Target, an alpha/beta fold hydrolase from Actinomycetes: MSQRWVTASDGVRLAVYEHGEPAAPTVVCVHGFPDDHGVWDGVVRRLADRFHVVTYDVRGSGASGVPRRNQDYRLPQLAADLTAVADAVSPDAPVHVLAHDWGSVQSWHTVTVPATAHRFASLTSISGPDLDHTGRWFRAQLRPSPRKLRHFTRQSLASGYVGFFHLPGIAELACRAGLLDAVTKAAQRLETGEPPAGYGPGLAARNRAGLKLYRANVLPRTLRPRTRHAALPAQVLAPRRDMFVLVPWQTEITDWAPDTEIHIVDGGHWLPAFRPDLVAEFTARLIDRIDRTPGVTTPERTAARTTAARKAGQE

Starting minibinder, 67 residues: PDEIIKEMGLDPSKVKVSEKDGYIYITVEKDDFPPDYSNVSPDSVKEITISYNPETKEYTIKYKPKQ

Modelled complex:
């Protein structure tokens, strides 16, 4: 394991951690809220013998810089950060992205930026939908259908905490008082029946600016979404017992991400921590499928159609 | 498999069902997707894989029945 610094486009320093052989295919792991790179430790141990596995602390978390303003956490800047990490650790080849929670949110945004989309070979997304399509998803559930209305109601209730996170001062005070740590531990136990996963020092210290992710992005993206299209090979690992990002929201994406295979798996929101073997297995299978589908062009042309037909190697 | 298909909120007469290597494959047209996975017991189905073929406009739902 080696650690380096990557300077983002706005001067923020990102703590980057590299494992395995640099010449192997690169997997960049992107954590979410309220985690840091440590959420990937179990997955890294399982992938580093075959892959160049890279983790980093997203701005405002872990050892990375903590810019002060909400606008410093907007999705275009987070996408530039991921692209800068990819360029630093894999200058000559595109990277595979493995992402969780807000890491998935920003990674869907990143791989849909046309100017830099070529830097990314695949995306494995866990528990994190694209925000530009979220408003459309919620409206699509408002139909005279008990199933659709149930999906709308359940996700609306599960997302209620987002409103609380917009309350300035109050949300920060609650997090400093330990609410974030307590809620995270309770949710993990309820979802898995197992003791909470610990990644290191307290969550409040690791997430000094994490509330800014919600404040900078949720309303602008859901109220004024931009049309986005993800052409790359992708997969979603949707944990059945996720209390925050329910299965329908993160999986109903074919209109804008047509080359995506969806896996509904047994587990909770923190799948990387509780099921690192499953996460590593699905990640490796997607990468192996892409590397074995030869072409002088991007994988989304031939490999995308072949990937769908091969059913992600489940056979 | 008709029981699982009904639990998903799908009409068994409107889907194609096949079996290969211990897996069940259910093919459903886009207009009948998505199923409702909240009613499917984890004890009866461990893992569900969904893929979409844009040329046929069909989803394929692959799962392994409880052993």
């Amino acid at each position: 394991m080696s650690q380096r610094w990557v300077t983002a486009s706005d001067g923020v320093r990102l703590a980057v951690y590299e494992h395995g052989e640099p010449a192997a295919p690169t997997v960049v792991c992107v954590h979410g809220f309220p985690d840091d790179h440590g959420v990937w430790d179990g997955v890294v141990r399982r992938l580093a013998d075959r892959f160049h596995v890279v983790t980093y602390d997203v701005r405002g978390s872990g050892a990375s810089g903590v810019p002060r303003r909400n606008q410093d956490y907007r999705l275009p800047q987070l996408a530039a950060d991921l692209t800068a990490v990819a360029d630093a650790v894999s200058p000559d080849a595109p990277v595979h992205v493995l992402a969780h929670d807000w890491g998935s949110v920003q990674s869907w945004h990143t791989v849909t930026v046309p100017a830099t989309a070529h830097r990314f070979a695949s995306l494995t997304s866990i528990s994190g939908p694209d925000l530009d399509h979220t408003g459309r998803w919620f409206r699509a559930q408002l139909r005279p259908s008990p199933r659709k209305l149930r999906h709308f109601t359940r996700q609306s209730l599960a997302s209620g905490y987002v409103g609380f996170f917009h309350l300035p001062g109050i949300a920060e005070l609650a997090c400093r008082a330990g609410l974030l740590d307590a809620v995270t531990k309770a949710a993990q136990r309820l979802e898995t029946g197992e003791p909470p996963a610990g990644y290191g020092p307290g969550l409040a210290a690791r997430n000094r600016a994490g509330l800014k992710l919600y404040r900078a992005n949720v309303l602008p993206r859901t109220l004024r979404p931009r049309t986005r299209h993800a052409a790359l090979p992708a997969q979603v690992l949707a944990p059945r017992r996720d209390m925050f990002v329910l299965v329908p929201w993160q999986t109903e994406i074919t209109d804008w991400a047509p080359d995506t295979e969806i896996h509904i798996v047994d587990g909770g929101h923190w799948l990387p921590a509780f099921r690192p073997d499953l996460v590593a297995e699905f990640t490796a299978r997607l990468i192996d499928r892409i590397d074995r589908t030869p072409g002088v062009t991007t994988p989304e042309r031939t490999a995308a159609r072949t990937t769908a037909a091969r059913k992600a190697g489940q056979e | 498999p008709d029981e699982i298909i009904k639990e998903m909120g799908l009409d068994p007469s409107k889907v194609k069902v096949s079996e290969k290597d211990g897996y069940i494959y259910i093919t459903v047209e886009k207009d009948d997707f998505p199923p409702d996975y909240s009613n499917v017991s984890p004890d009866s189905v461990k893992e569900i894989t969904i893929s979409y073929n844009p040329e046929t406009k069909e989803y394929t739902i692959k799962y392994k029945p409880k052993q």

The site has two main parts. The binder's third strand pairs with a target strand through backbone hydrogen bonds to Ile262 and Ile264. The binder loop preceding that strand meets the target's basic Arg147, Arg150 and Arg154, a hydrophobic spot at Val247, and Arg240. Every residue numbered above 67 here is the target's. All structures and outcomes are computed, and none rests on measured binding.

As long as lysine 20 to tyrosine and proline 42 to glutamine are included, the binder is predicted to track the starting design closely. Position 20, on the first strand, makes no steady target contact with either side chain. In the loop, Gln42 rests against target Arg240, which proline only grazes. Small gains also appear at target Arg147 and His151, but they bring no clear benefit, so the start remains the incumbent.

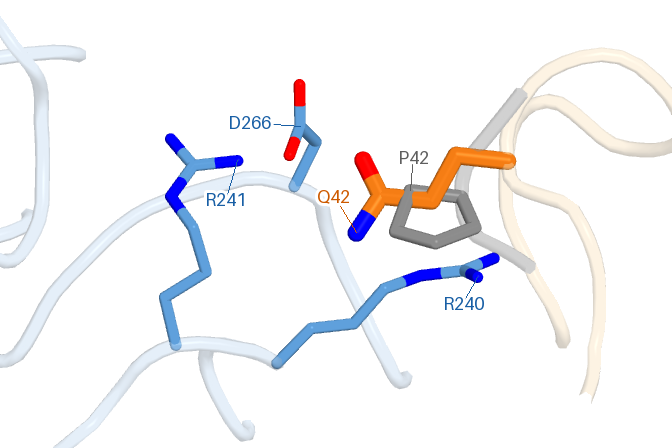
Proline 42 to glutamine, with the old side chain gray, the new one orange, and target Arg240, Arg241 and Asp266 blue. In every panel, a dashed line is a polar contact in that particular model; the description keeps to bonds found in a majority of the models.

Introduce tyrosine 25 to arginine with serine 51 to aspartate, and what you get is a decline in predicted binding. Neither original strand residue holds a steady target contact, and the candidate cannot be placed reliably on the target, so contacts offer no explanation. Both substitutions are dropped.

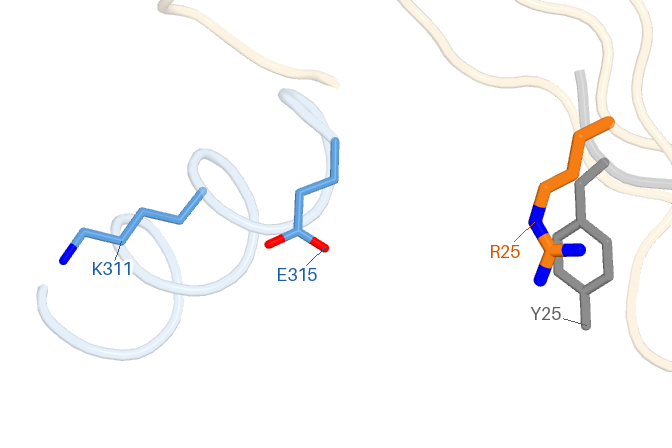
Tyrosine 25 to arginine, shown with target Lys311 and Glu315.

Once aspartate 36 to glycine and tyrosine 37 to phenylalanine are made, the modelled interaction is undermined. Phe37 still lies against target Val247 and Ile264, but glycine cannot replace the salt bridge from Asp36 to target Arg150. The binder shifts, and its Pro34 loses hold of target Arg147 and Glu252. The missing aspartate is the likelier cause, though this pair does not isolate it. The incumbent stays.

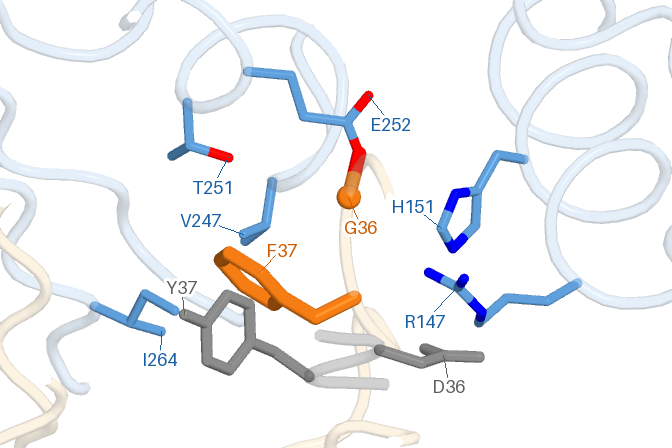
Aspartate 36 to glycine and tyrosine 37 to phenylalanine, old binder overlaid on the new pose, with target Arg147, His151, Val247 and Ile264.

Following isoleucine 48 to valine, this binder is expected to bind about as strongly as before. The shorter strand residue keeps both the backbone hydrogen bond and the side-chain packing with target Ile264, which suggests the extra carbon matters little. Isoleucine is retained.

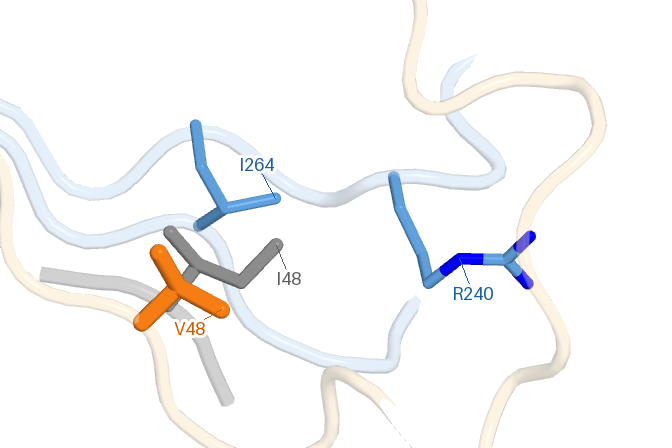
Isoleucine 48 to valine beside target Arg240 and Ile264.

The isoleucine 48 to alanine candidate should bind about as well as the incumbent. Alanine gives up the packing against target Ile264 but keeps the backbone bond. The binder shifts, bringing its Glu47 against target Val265 and into a salt bridge with Arg275. Either bulk at 48 is dispensable or these contacts compensate. Alanine is not carried forward.

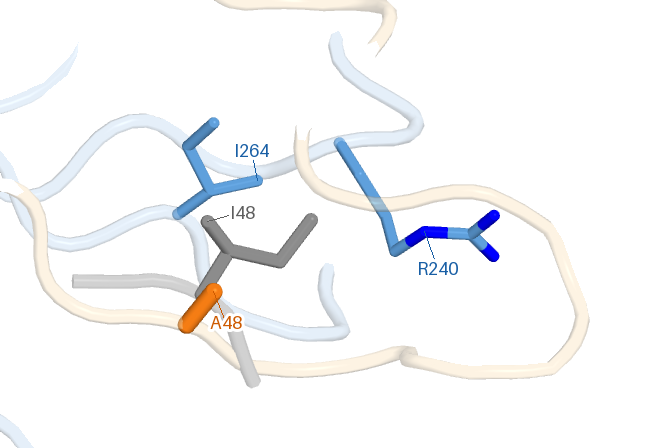
Isoleucine 48 to alanine beside target Arg240 and Ile264.

If we introduce glycine 9 to glutamate, what we see is tighter predicted binding. This loop glycine only brushes target Arg147, whereas glutamate makes a backbone hydrogen bond to it and a salt bridge with Arg150. An acid plausibly suits such a basic patch. This candidate becomes the incumbent.

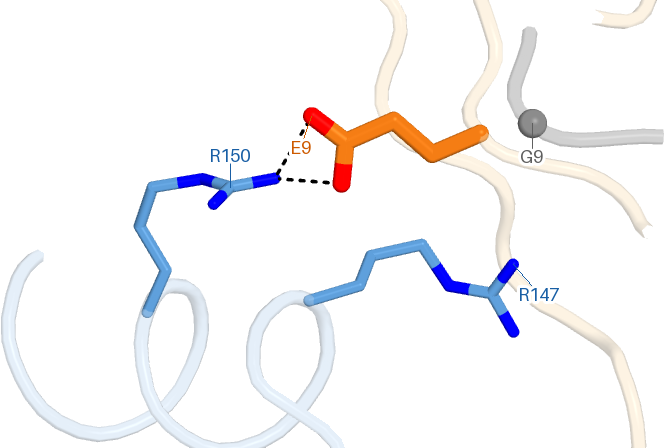
Glycine 9 to glutamate with target Arg147 and Arg150.

With glutamate 47 to glutamine and serine 51 to lysine included, the binder is predicted to outbind the incumbent. Gln47, just before the third strand, settles against target Phe282, where the incumbent's glutamate has no steady contact. Lys51 puts a positive charge near target Glu261, though they hardly meet. Meanwhile target Arg240 gains a backbone hydrogen bond from Val45 and loses its packing with Pro42. Neither substitution can be credited alone, and both are kept.

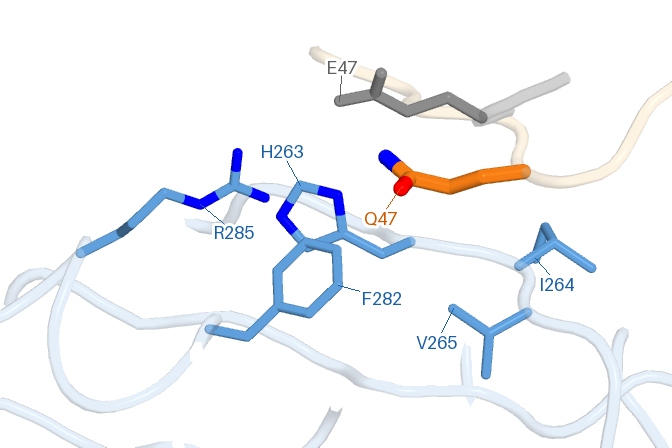
Glutamate 47 to glutamine among target His263, Ile264, Val265, Phe282 and Arg285.

Introduce glutamate 9 to glutamine with tyrosine 37 to phenylalanine, and you get no real shift in computed binding. Gln9 only skims target Arg147 and Arg150, Phe37 keeps Ile264 but loses Val247, and binder Ser38 loses its hydrogen bond to Arg154. The contacts do not explain the tie, which cautions against crediting the earlier gain at position 9 to charge alone. Neither substitution is adopted.

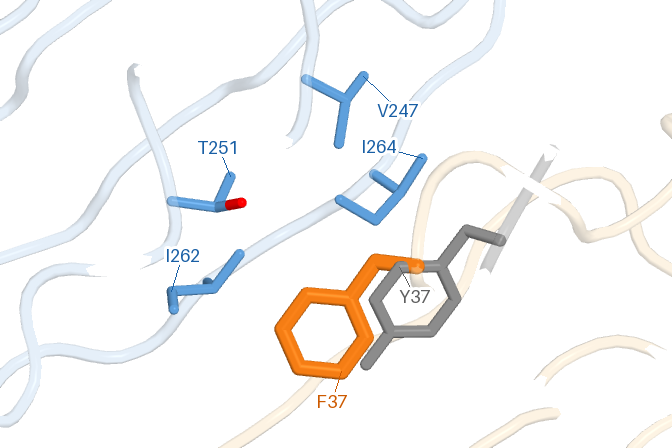
Tyrosine 37 to phenylalanine, old binder overlaid on the new pose, with target Val247, Thr251, Ile262 and Ile264.

Once aspartate 36 to histidine and lysine 51 to tyrosine are made, the predicted interaction weakens. Tyr51 grazes target Glu261 much as lysine does. His36, however, trades salt bridges with target Arg150 and Arg154 for packing against Ala140 and Lys148. The binder moves, its Glu9 salt bridge switches from Arg150 to Arg147, and its Lys30 parts from Asp255. Disturbed charge pairing is a reasonable suspect, and the incumbent stands.

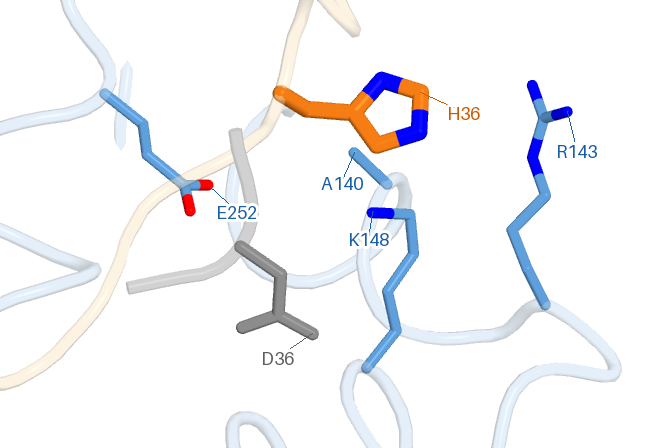
Aspartate 36 to histidine, old binder overlaid on the new pose, with target Ala140, Arg143, Lys148 and Glu252.

Following aspartate 36 to serine and tyrosine 37 to phenylalanine, predicted binding is about as strong as before. Serine keeps a hydrogen bond to target Arg150, and Phe37 covers Val247 and Ile264 as tyrosine does. Compared with the glycine candidate, which also carries Phe37 but in an earlier background, this suggests that a polar link to Arg150 matters more than a full charge. The incumbent is unchanged.

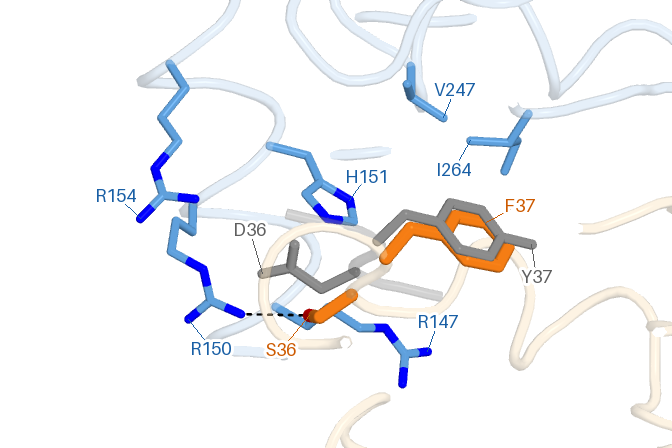
Aspartate 36 to serine and tyrosine 37 to phenylalanine with target Arg147, Arg150, Arg154, Val247 and Ile264.

The candidate with proline 42 to tryptophan and isoleucine 48 to glutamate is expected to bind far less tightly than the incumbent. Glu48 keeps the strand pairing but sets a charged side chain against hydrophobic target Ile264. Trp42 presses on Ile264 and Arg240, and that arginine loses its backbone hydrogen bonds from binder Val40 and Val45. Crowding, a poorly hydrated charge or both could be responsible. The pair is discarded.

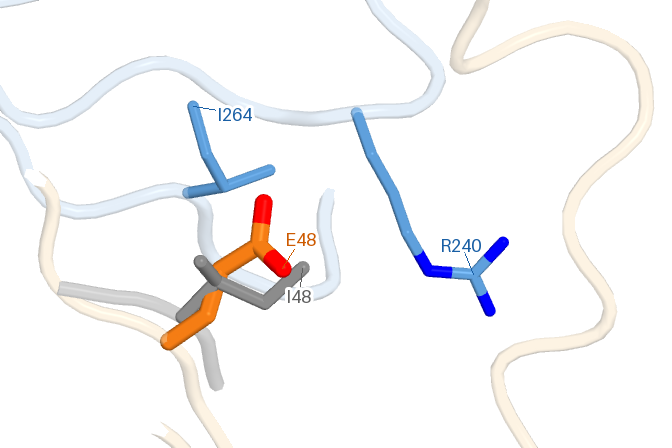
Isoleucine 48 to glutamate beside target Arg240 and Ile264.

If we introduce proline 34 to asparagine and proline 35 to isoleucine, we see looser modelled binding. Asn34 loses proline's backbone hydrogen bond to target Arg147 and its packing against Pro248. Ile35 finds target Thr251 and Glu252, but binder Glu9 and Asp32 also lose their backbone bonds to Arg147. Prolines restrict the backbone, so these two may hold the loop in a shape that fits that arginine. Both prolines stay.

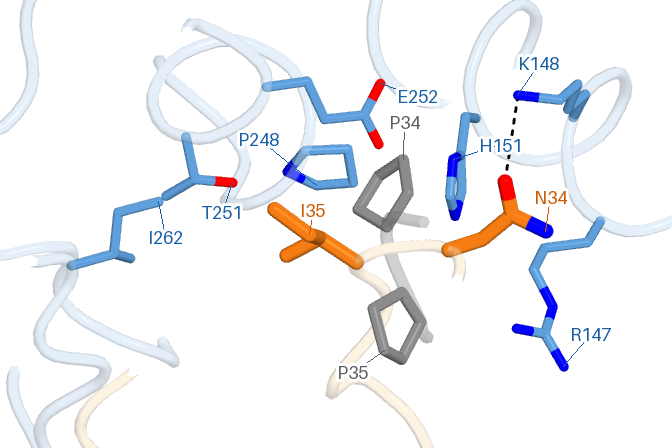
Proline 34 to asparagine and proline 35 to isoleucine with target Arg147, Lys148, Pro248, Thr251 and Glu252.

As long as serine 41 to glutamine and tyrosine 52 to valine are included, the binder is predicted to underperform the incumbent. Tyr52, on the third strand, leans on target Thr254, while the smaller valine finds no steady partner. Gln41 hydrogen bonds to Thr254, whereas serine sits near Arg240. The binder shifts, and its Asp36 loses the salt bridge to Arg154. Either substitution could drive the move, and neither is kept.

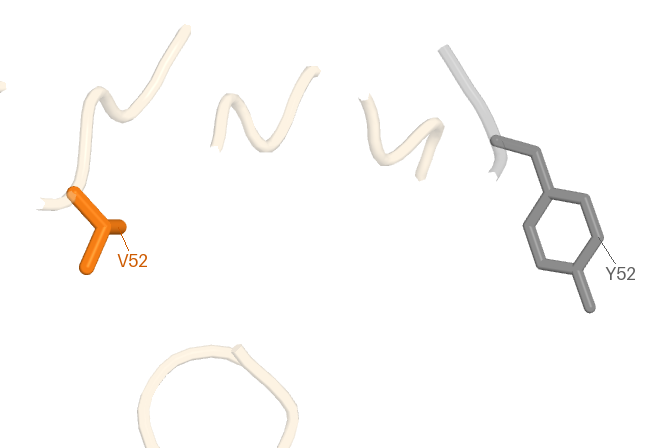
Tyrosine 52 to valine, old binder overlaid on the new pose, with no target residue near enough to draw.

Introduce lysine 46 to glutamate, and what you get is an improvement in predicted binding. This loop lysine makes only glancing contact around target Arg240, while Glu46 forms a backbone hydrogen bond to it. Removing a like charge may let the loop settle closer. Elsewhere, binder Phe33, Asp36 and Tyr37 gain contacts with target Lys148, His151 and Thr251 respectively, although Glu9 and Asp32 lose backbone bonds to Arg147 and Lys30 loses its salt bridge. The substitution is kept.

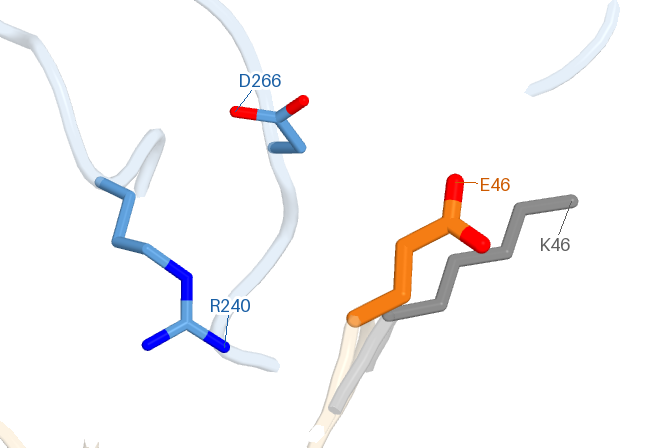
Lysine 46 to glutamate with target Arg240 and Asp266.

That candidate is the best overall, carrying Glu9, Glu46, Gln47 and Lys51. It has a confidently modelled interface and is predicted to bind far better than the start.

Final sequence: PDEIIKEMELDPSKVKVSEKDGYIYITVEKDDFPPDYSNVSPDSVEQITIKYNPETKEYTIKYKPKQ

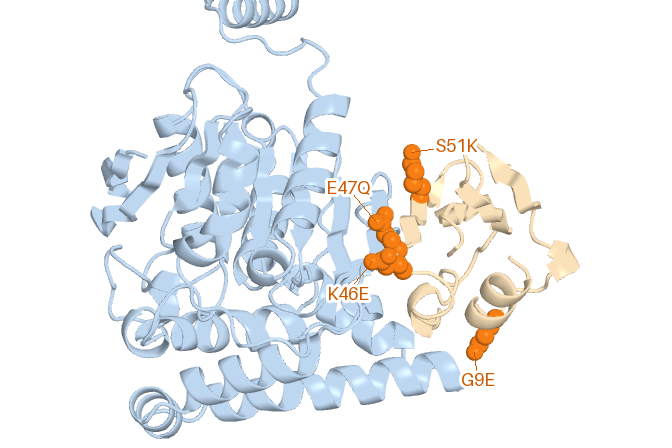
The final complex, target pale blue and binder pale orange, with side chains that differ from the start as orange spheres.

For this target, the predictions favor a binder strand whose positions 48 and 50 pair with the backbone of target Ile264 and Ile262, with isoleucine, valine or alanine all tolerated at 48. Alongside it, Gln47 meets target Phe282, Lys51 ends up salt bridged to Glu261, and Tyr52 and Tyr59 cover Thr254.

In the loops, they favor the proline pair at 34 and 35 facing target Arg147, aspartate or serine at 36 to reach Arg150, and an aromatic ring at 37. The backbone at 40, 45 and 46 holds target Arg240. Glutamate is preferred to lysine at 46 and to glycine at 9, although Glu9 has no steady contact in the final model.

The things to avoid are less certain, since each comes from a paired substitution: glycine or histidine at 36, replacing both prolines, arginine at 25 with aspartate at 51, glutamine at 41 with valine at 52, and above all tryptophan at 42 with glutamate at 48.